Engineer: The target is a tetratricopeptide repeat-containing protein from Actinomycetes: MTERFNTFRPDGEATADRWAGALHLFDRTDQAGRADPTEETPADRWERAGLMFEERRYIEAARLLAGLVEEFPRHTAARLLLARAYYHSAQLNRAEKQLRTLIEHDPVEPYAHLLLGRVLERQNRPDEARTWLRRADAFTADA

The starting nanobody, numbered sequentially along its chain: DVQLQASGGGSVQAGGSLRLSCVASQNLSYFGVVGWYRQVPGSQRERVALIFGEKAFYAGSVEGRFTISRDNAKNSIYLQMNNLKPEDSAVYYCRASGIRAYWGQGTQVTVSS

Co-folded model of the target and the binder:
């Protein structure tokens, strides 16, 4: 079920907010010195991918997110959303790869364990899926 | 349902410093973009500083004076504002963008000459 966008309902124009001030990649980038305010930033690409995902355009979202993950390999949120887009577009082998990489980077991330379990179930690998689903439950039970 | 609580605003003389804080009710790792915006009455809300992954982005008007950071252990986003100018006076809002975007309630910064 798709959540409503009432927390995303601006009183003003969302497009106007996107361009109300130039941002520069300043401190930790090879791209220092770019001053083109119309150039799409990685943050803008993330927002577009989120909109595509919300519109159930999962293949298009995955293409954008794969590029972001290639540029920013340690970006947990982008890799997780990419895996979700692969999952929802039935690209289960690709979803599994991304989730295993994510868990290697963050071994205690509970949602990645849950989703990997769901991926494995859809691949008809229930014994392996049970292992990951139990790990996801253990994170909740320890709370 | 994500809640963001912004704090740290106040009044300061030009040239002074302030540190804004924003505490999230969920793990910051789930948000692809976190950052700070500001708004002067009668104007559009503008981006001030954002974090994407491990990279920070700044508006040209604050470059070299402001530093954005985050502390994942405290689910907090910070904006260190140095060498403040009267034109930095605004309500500052933190924003965290997962699939959906969430806004803090804002904190007033007033810089007097």
């Amino acid at each position: 079920m798709t959540e409503r966008f009432n927390t995303f309902r601006p009183d003003g124009e969302a497009t106007a907010d996107r361009w109300a001030g130039a941002l520069h990649l300043f401190d930790r980038t090879d791209q220092a010195g770019r001053a083109d305010p119309t150039e799409e930033t990685p943050a803008d690409r993330w927002e577009r991918a989120g909109l595509m995902f919300e519109e159930r355009r999962y293949i298009e979202a995955a293409r954008l997110l794969a590029g972001l993950v290639e540029e920013f390999p340690r970006h947990t949120a982008a890799r997780l959303l990419l895996a979700r887009a692969y999952y929802h577009s039935a690209q289960l082998n690709r979803a599994e790869k991304q989730l295993r990489t994510l868990i290697e980077h963050d071994p205690v991330e509970p949602y990645a364990h849950l989703l990997l379990g769901r991926v494995l179930e859809r691949q008809n690998r229930p014994d392996e899926a049970r292992t990951w689903l139990r790990r996801a439950d253990a994170f909740t039970a320890d709370a | 349902d994500v809640q963001l609580q912004a704090s740290g605003g106040g009044s300061v003389q030009a040239g002074g410093s302030l540190r804004l804080s924003c505490v999230a009710s969920q793990n910051l790792s789930y948000f692809g973009v976190v950052g700070w915006y500001r708004q002067v009455p009668g104007s559009q809300r503008e981006r001030v500083a954002l974090i994407f992954g491990e990279k920070a982005f700044y508006a040209g008007s604050v470059e070299g004076r402001f530093t954005i950071s985050r502390d994942n252990a405290k689910n907090s986003i910070y904006l260190q504002m140095n060498n403040l100018k009267p034109e930095d006076s605004a309500v500052y809002y933190c924003r965290a963008s997962g699939i959906r975007a969430y806004w803090g309630q804002g904190t007033q910064v007033t810089v007097s000459s």

Analyst: All structures and binding effects here are computed predictions, not laboratory measurements.

Engineer: Is G32Y+F52L predicted to harm or help the complex?

Analyst: Harm it greatly, leaving no reliable pose. In the parent, the backbone of CDR1's Gly32 hydrogen-bonds to target His75, while CDR2's Phe52 rests against target Pro42, Ala43, Trp46, Leu68, Phe72 and His75. Tyrosine may crowd the first site and leucine underfill the second, but this design cannot separate them.

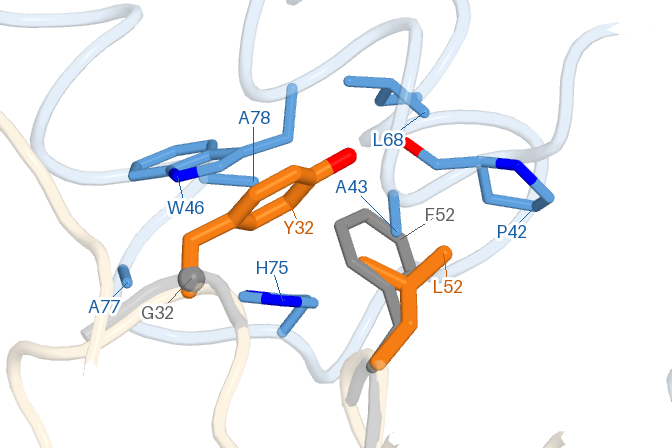
G32Y+F52L laid onto the parent's pose near target Trp46 and His75, with old side chains gray, new ones orange and target residues blue. Only one of the repeated predictions is pictured each time, with dashes for its possible hydrogen bonds; the text goes by what most predictions agree on, which may be fewer bonds.

Engineer: Is F52G+F57Y expected to keep, gain or lose binding?

Analyst: Lose it heavily, with no dependable pose. Glycine removes the ring from that largely hydrophobic pocket. Tyrosine adds a hydroxyl to CDR2's Phe57, which lay against target His24, Leu25 and Pro42. I suspect the emptied pocket, though neither edit is isolated.

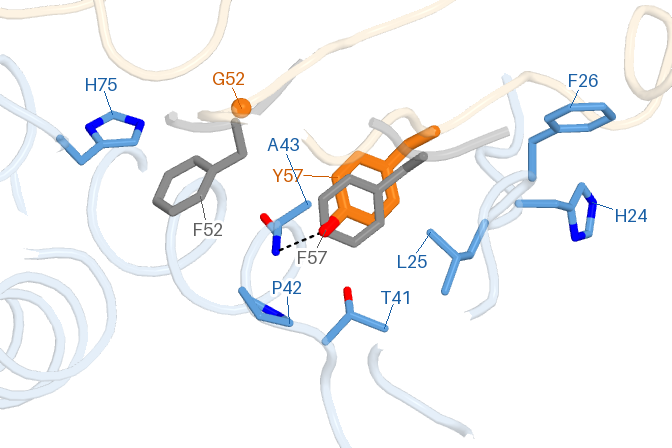
F52G+F57Y near target His24, Leu25, Pro42 and His75.

Engineer: Can G32Y alone be regarded as beneficial?

Analyst: No, it is predicted to be very detrimental, and the binder again has no convincing placement. Gly32 probably lets the backbone approach target His75 more closely than a bulky ring allows.

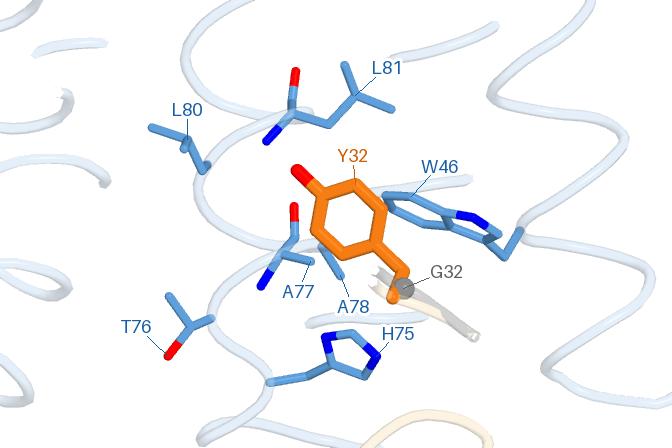
G32Y laid onto the parent's pose near target Trp46, His75 and Ala77.

Engineer: Is S29T+I99T harmful or helpful?

Analyst: Helpful in the model, so this becomes the parent. CDR1's Ser29 only grazed target Thr76 and Ala77, whereas Thr29, with an extra methyl, settles against Thr76. In CDR3, Thr99 keeps isoleucine's contacts with target Phe53, Glu54 and Leu81 and adds a hydrogen bond to Glu54, suiting this partly polar helical surface. The pose shifts, bringing binder Arg47 and Leu50 against target Leu25 and pairing binder Glu63 with target Arg28. Either edit could be responsible.

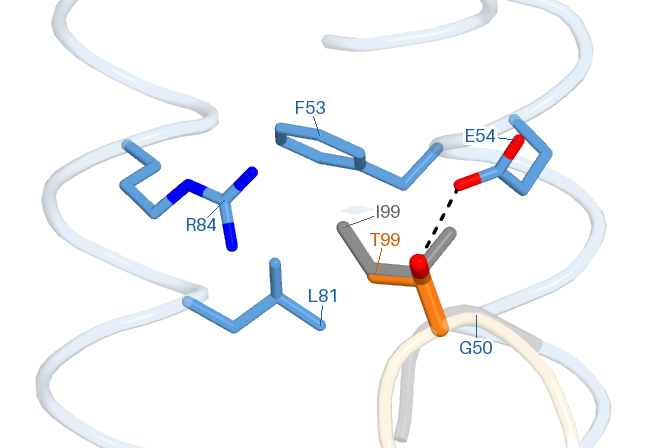
I99T near target Phe53, Glu54 and Leu81.

Engineer: Should G32W keep, gain or lose binding?

Analyst: It is predicted to lose a great deal, with no credible pose. As with tyrosine, a large ring probably cannot fit where the binder's backbone meets target His75.

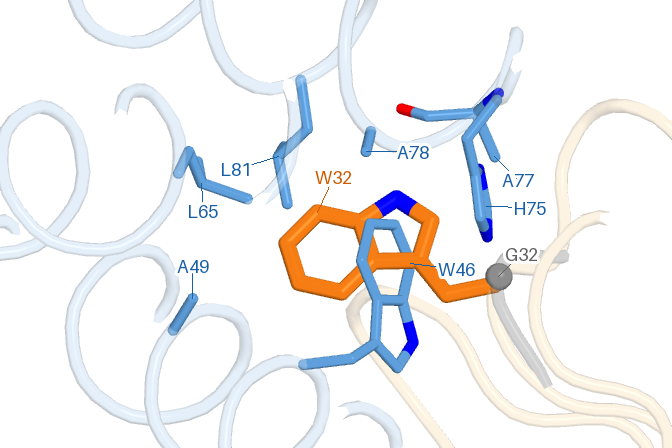
G32W laid onto the parent's pose near target Trp46, His75 and Leu81.

Engineer: Can G32A+G53T be considered beneficial?

Analyst: No, it is computed to be severely detrimental, and no clear pose emerges. Binder Gly32 and CDR2's Gly53 both made backbone hydrogen bonds to target His75. Even small side chains may obstruct that approach or restrict the backbone's shape, but the blame cannot be divided.

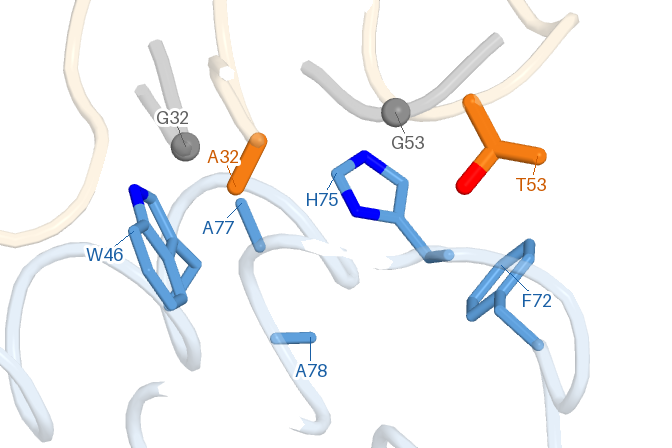
G32A+G53T near target Trp46, Phe72 and His75.

Engineer: Does F31D harm or help the complex?

Analyst: The predicted harm is large. CDR1's Phe31 only brushed target Trp46 and Ala77. Asp31, in a different pose, forms a salt bridge with target Arg57 but lies near the like-charged Glu60. The old contacts hardly explain the loss; perhaps the ring supported its own loop.

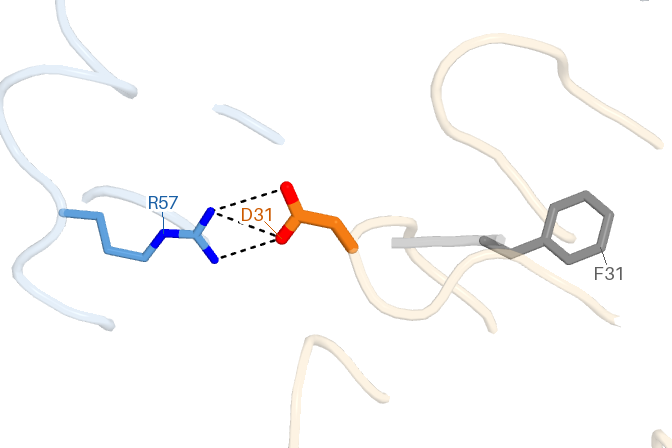
F31D near target Arg57, with the old binder laid onto the new pose.

Engineer: Would F52R+T99S keep, gain or lose binding?

Analyst: It is expected to lose badly, without a trustworthy pose. Arginine puts a charge into Phe52's hydrophobic pocket, and serine removes a methyl from Thr99 beside target Phe53 and Leu81. Burying a charge seems costlier, although both may contribute.

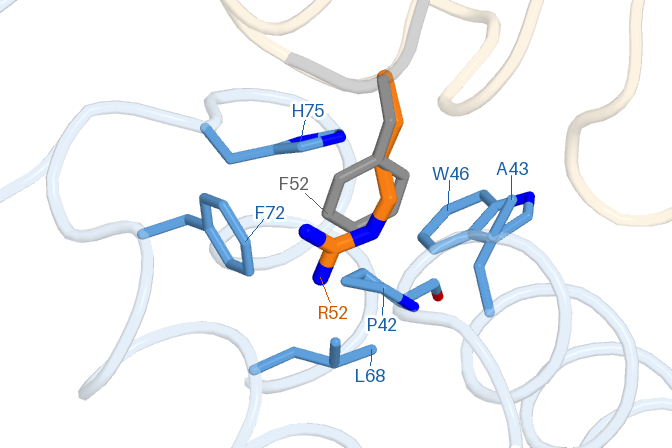
F52R laid onto the parent's pose near target Trp46, Leu68 and Phe72.

Engineer: Is F52Y beneficial for engaging the target?

Analyst: No, it is predicted to be detrimental. Tyr52 touches the same residues as phenylalanine, but the pose shifts. Binder Phe57 gains target Thr41, while Gly53 loses its bond to target His75, and binder Arg47 and Leu50 leave target Leu25. The pocket seems to accommodate the hydroxyl poorly.

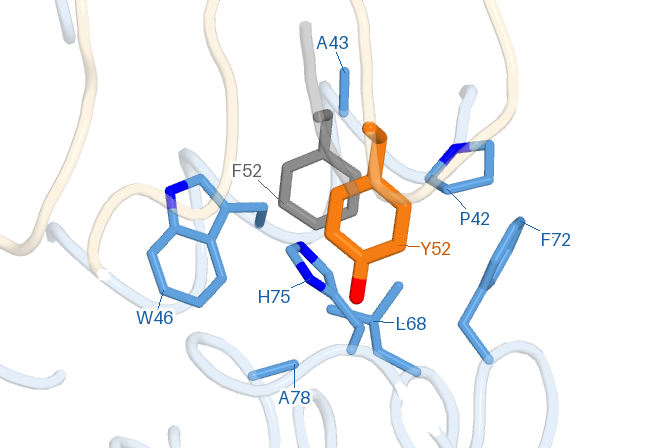
F52Y near target Pro42, Trp46, Leu68 and Phe72.

Engineer: Is V33T+A101G harmful or helpful?

Analyst: Neither; it is computed to be roughly neutral, and the parent stays. CDR1's Val33 touched target Ala43 and Trp46, while the similarly shaped but more polar threonine keeps only Ala43. CDR3 position 101 makes no lasting contact either way. A shift also loosens CDR2 from target Leu25 and Ala43, apparently at little net cost.

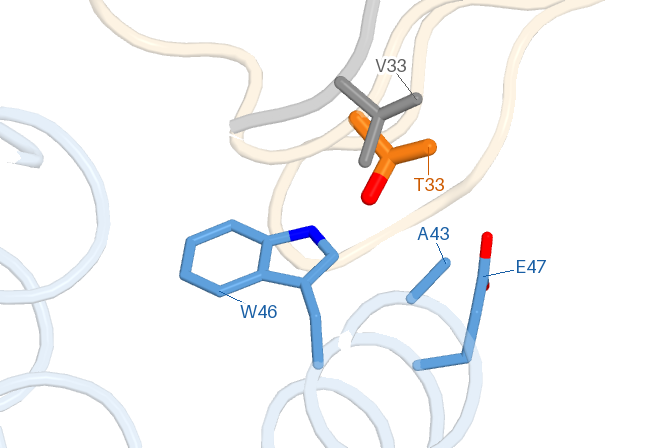
V33T near target Ala43, Trp46 and Glu47.

Engineer: Is Y30F+G53Q likely to keep, gain or lose binding?

Analyst: A large loss is predicted. CDR1's Tyr30 lay against target Leu80, Glu109 and Tyr111, hydrogen-bonding to Glu109. Phenylalanine lacks the hydroxyl and keeps only Tyr111. Gln53 trades glycine's backbone bond for contact with target Phe72 and His75, and the shifted binder loses its salt bridge to target Arg28. Either lost hydrogen bond could matter.

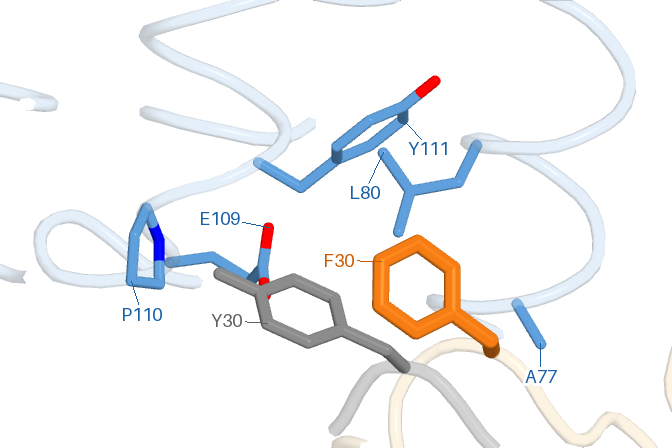
Y30F near target Leu80, Glu109 and Tyr111.

Engineer: Can Y30S+S97D be regarded as beneficial?

Analyst: No, it is modelled as strongly detrimental. Ser30 gives up tyrosine's contacts and merely skims target Ala77. CDR3's Ser97 hydrogen-bonded to target Glu47 and, through backbone, to Trp46; aspartate loses both and puts a negative charge beside Glu47. The pose moves, and binder Thr29 leaves target Thr76. Lost packing and repulsion are both plausible causes.

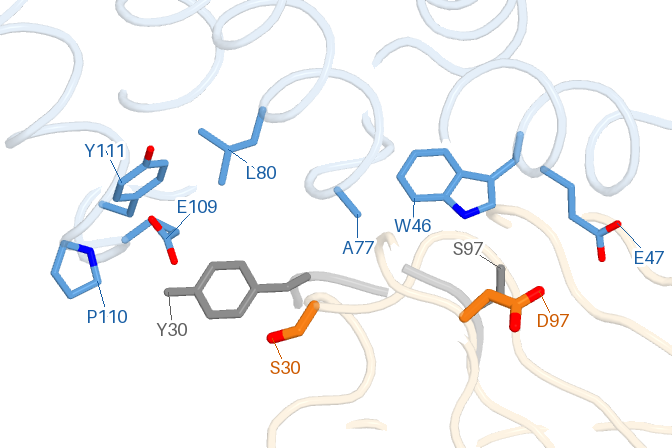
Y30S+S97D near target Trp46, Glu47, Glu109 and Tyr111.

Engineer: Does G53D harm or help?

Analyst: It is predicted to harm. Like glutamine, aspartate rests against target Phe72 and His75 but loses the backbone bond. The binder shifts, giving up contacts with target Leu25 and Arg28. A side chain here seems to displace the loop.

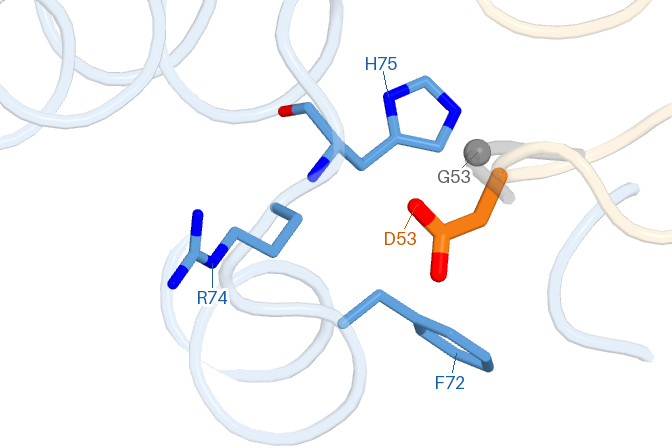
G53D near target Phe72, Arg74 and His75.

Engineer: Should F57V+R95N keep, gain or lose binding?

Analyst: It is expected to lose substantially. In this parent, Phe57 covers target Leu25, Phe26 and Asp27, while the smaller valine only grazes Thr41. CDR3's Arg95 formed a salt bridge with target Glu47, which short, neutral asparagine does not replace. The shift also takes binder Tyr30 off target Leu80. Neither edit can be singled out.

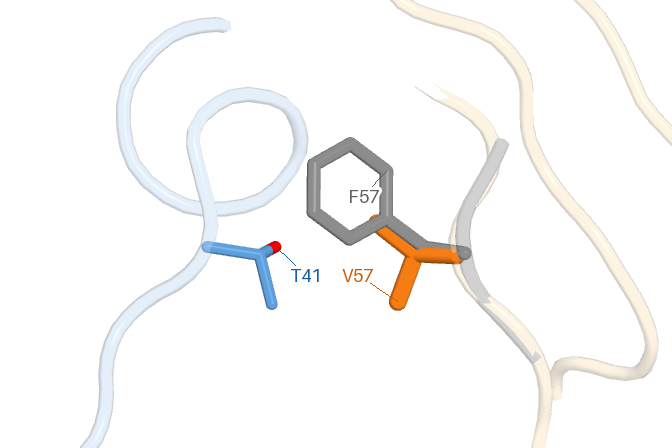
F57V near target Thr41, with the old binder laid onto the new pose.

Engineer: Would F52L+G98I benefit the complex?

Analyst: No, the prediction is detrimental. Leu52 keeps part of the pocket but loses target Trp46 and Leu68, suggesting it underfills the space. In CDR3, Ile98 retains glycine's backbone bond to target Trp46. Contacts with target Leu25 and Arg28 go as the pose shifts, and isoleucine's own effect is unresolved.

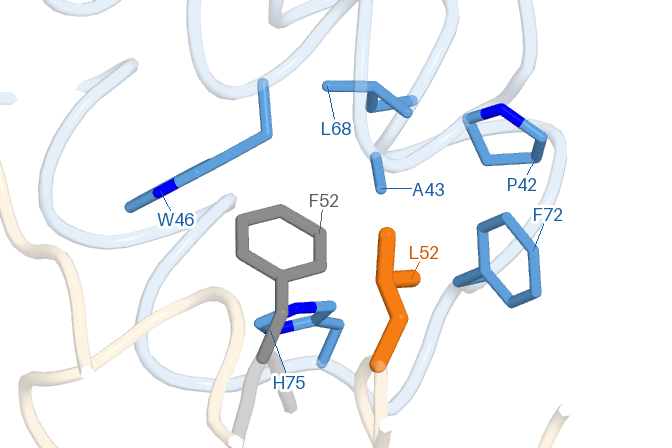
F52L near target Pro42, Trp46, Leu68 and Phe72.

Engineer: Is G98A harmful or helpful?

Analyst: Helpful, by prediction, and it is carried forward. Ala98 keeps the backbone bond to target Trp46, while a shift breaks binder Glu63's salt bridge with target Arg28. These contacts do not explain the gain. Alanine may steady CDR3 by limiting its flexibility.

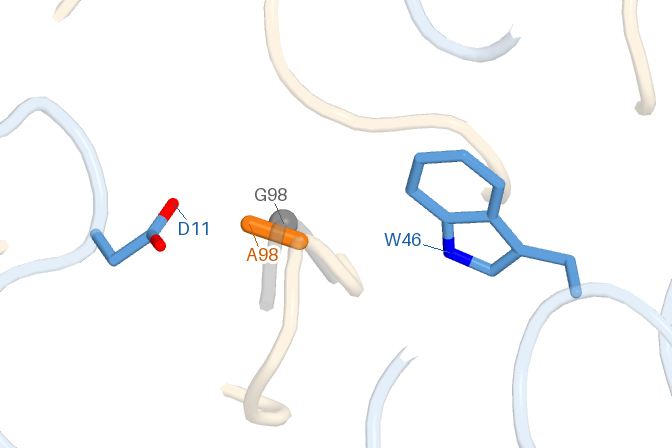
G98A near target Asp11 and Trp46.

Engineer: Which design is best overall?

Analyst: The one carrying S29T+G98A+I99T. It is predicted to bind far better than the start, with moderate confidence in its interface: DVQLQASGGGSVQAGGSLRLSCVASQNLTYFGVVGWYRQVPGSQRERVALIFGEKAFYAGSVEGRFTISRDNAKNSIYLQMNNLKPEDSAVYYCRASATRAYWGQGTQVTVSS

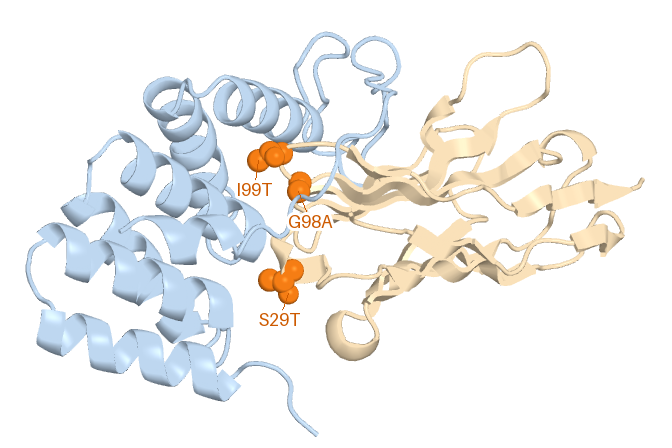
The final complex, with the target pale blue, the binder pale orange and side chains that differ from the start as orange spheres.

Engineer: What does this target want from a binder?

Analyst: The predictions favor phenylalanine at binder position 52, filling the pocket around target Trp46, Leu68 and Phe72, and glycines at 32 and 53, whose backbones bond to target His75. Ala98 is preferred to glycine beside target Trp46.

Evidence from paired edits is less certain, but favors Thr29 against target Thr76, Tyr30 bonding to target Glu109, a ring at 57, Arg95 and Ser97 facing target Glu47, and Thr99 combining packing with a hydrogen bond to target Glu54. Positions 33 and 101 appear more tolerant.

The predictions argue against bulk at 32, added side chains at 53, smaller, charged or hydroxyl-bearing replacements at 52, and aspartate at 31 or, probably, beside target Glu47.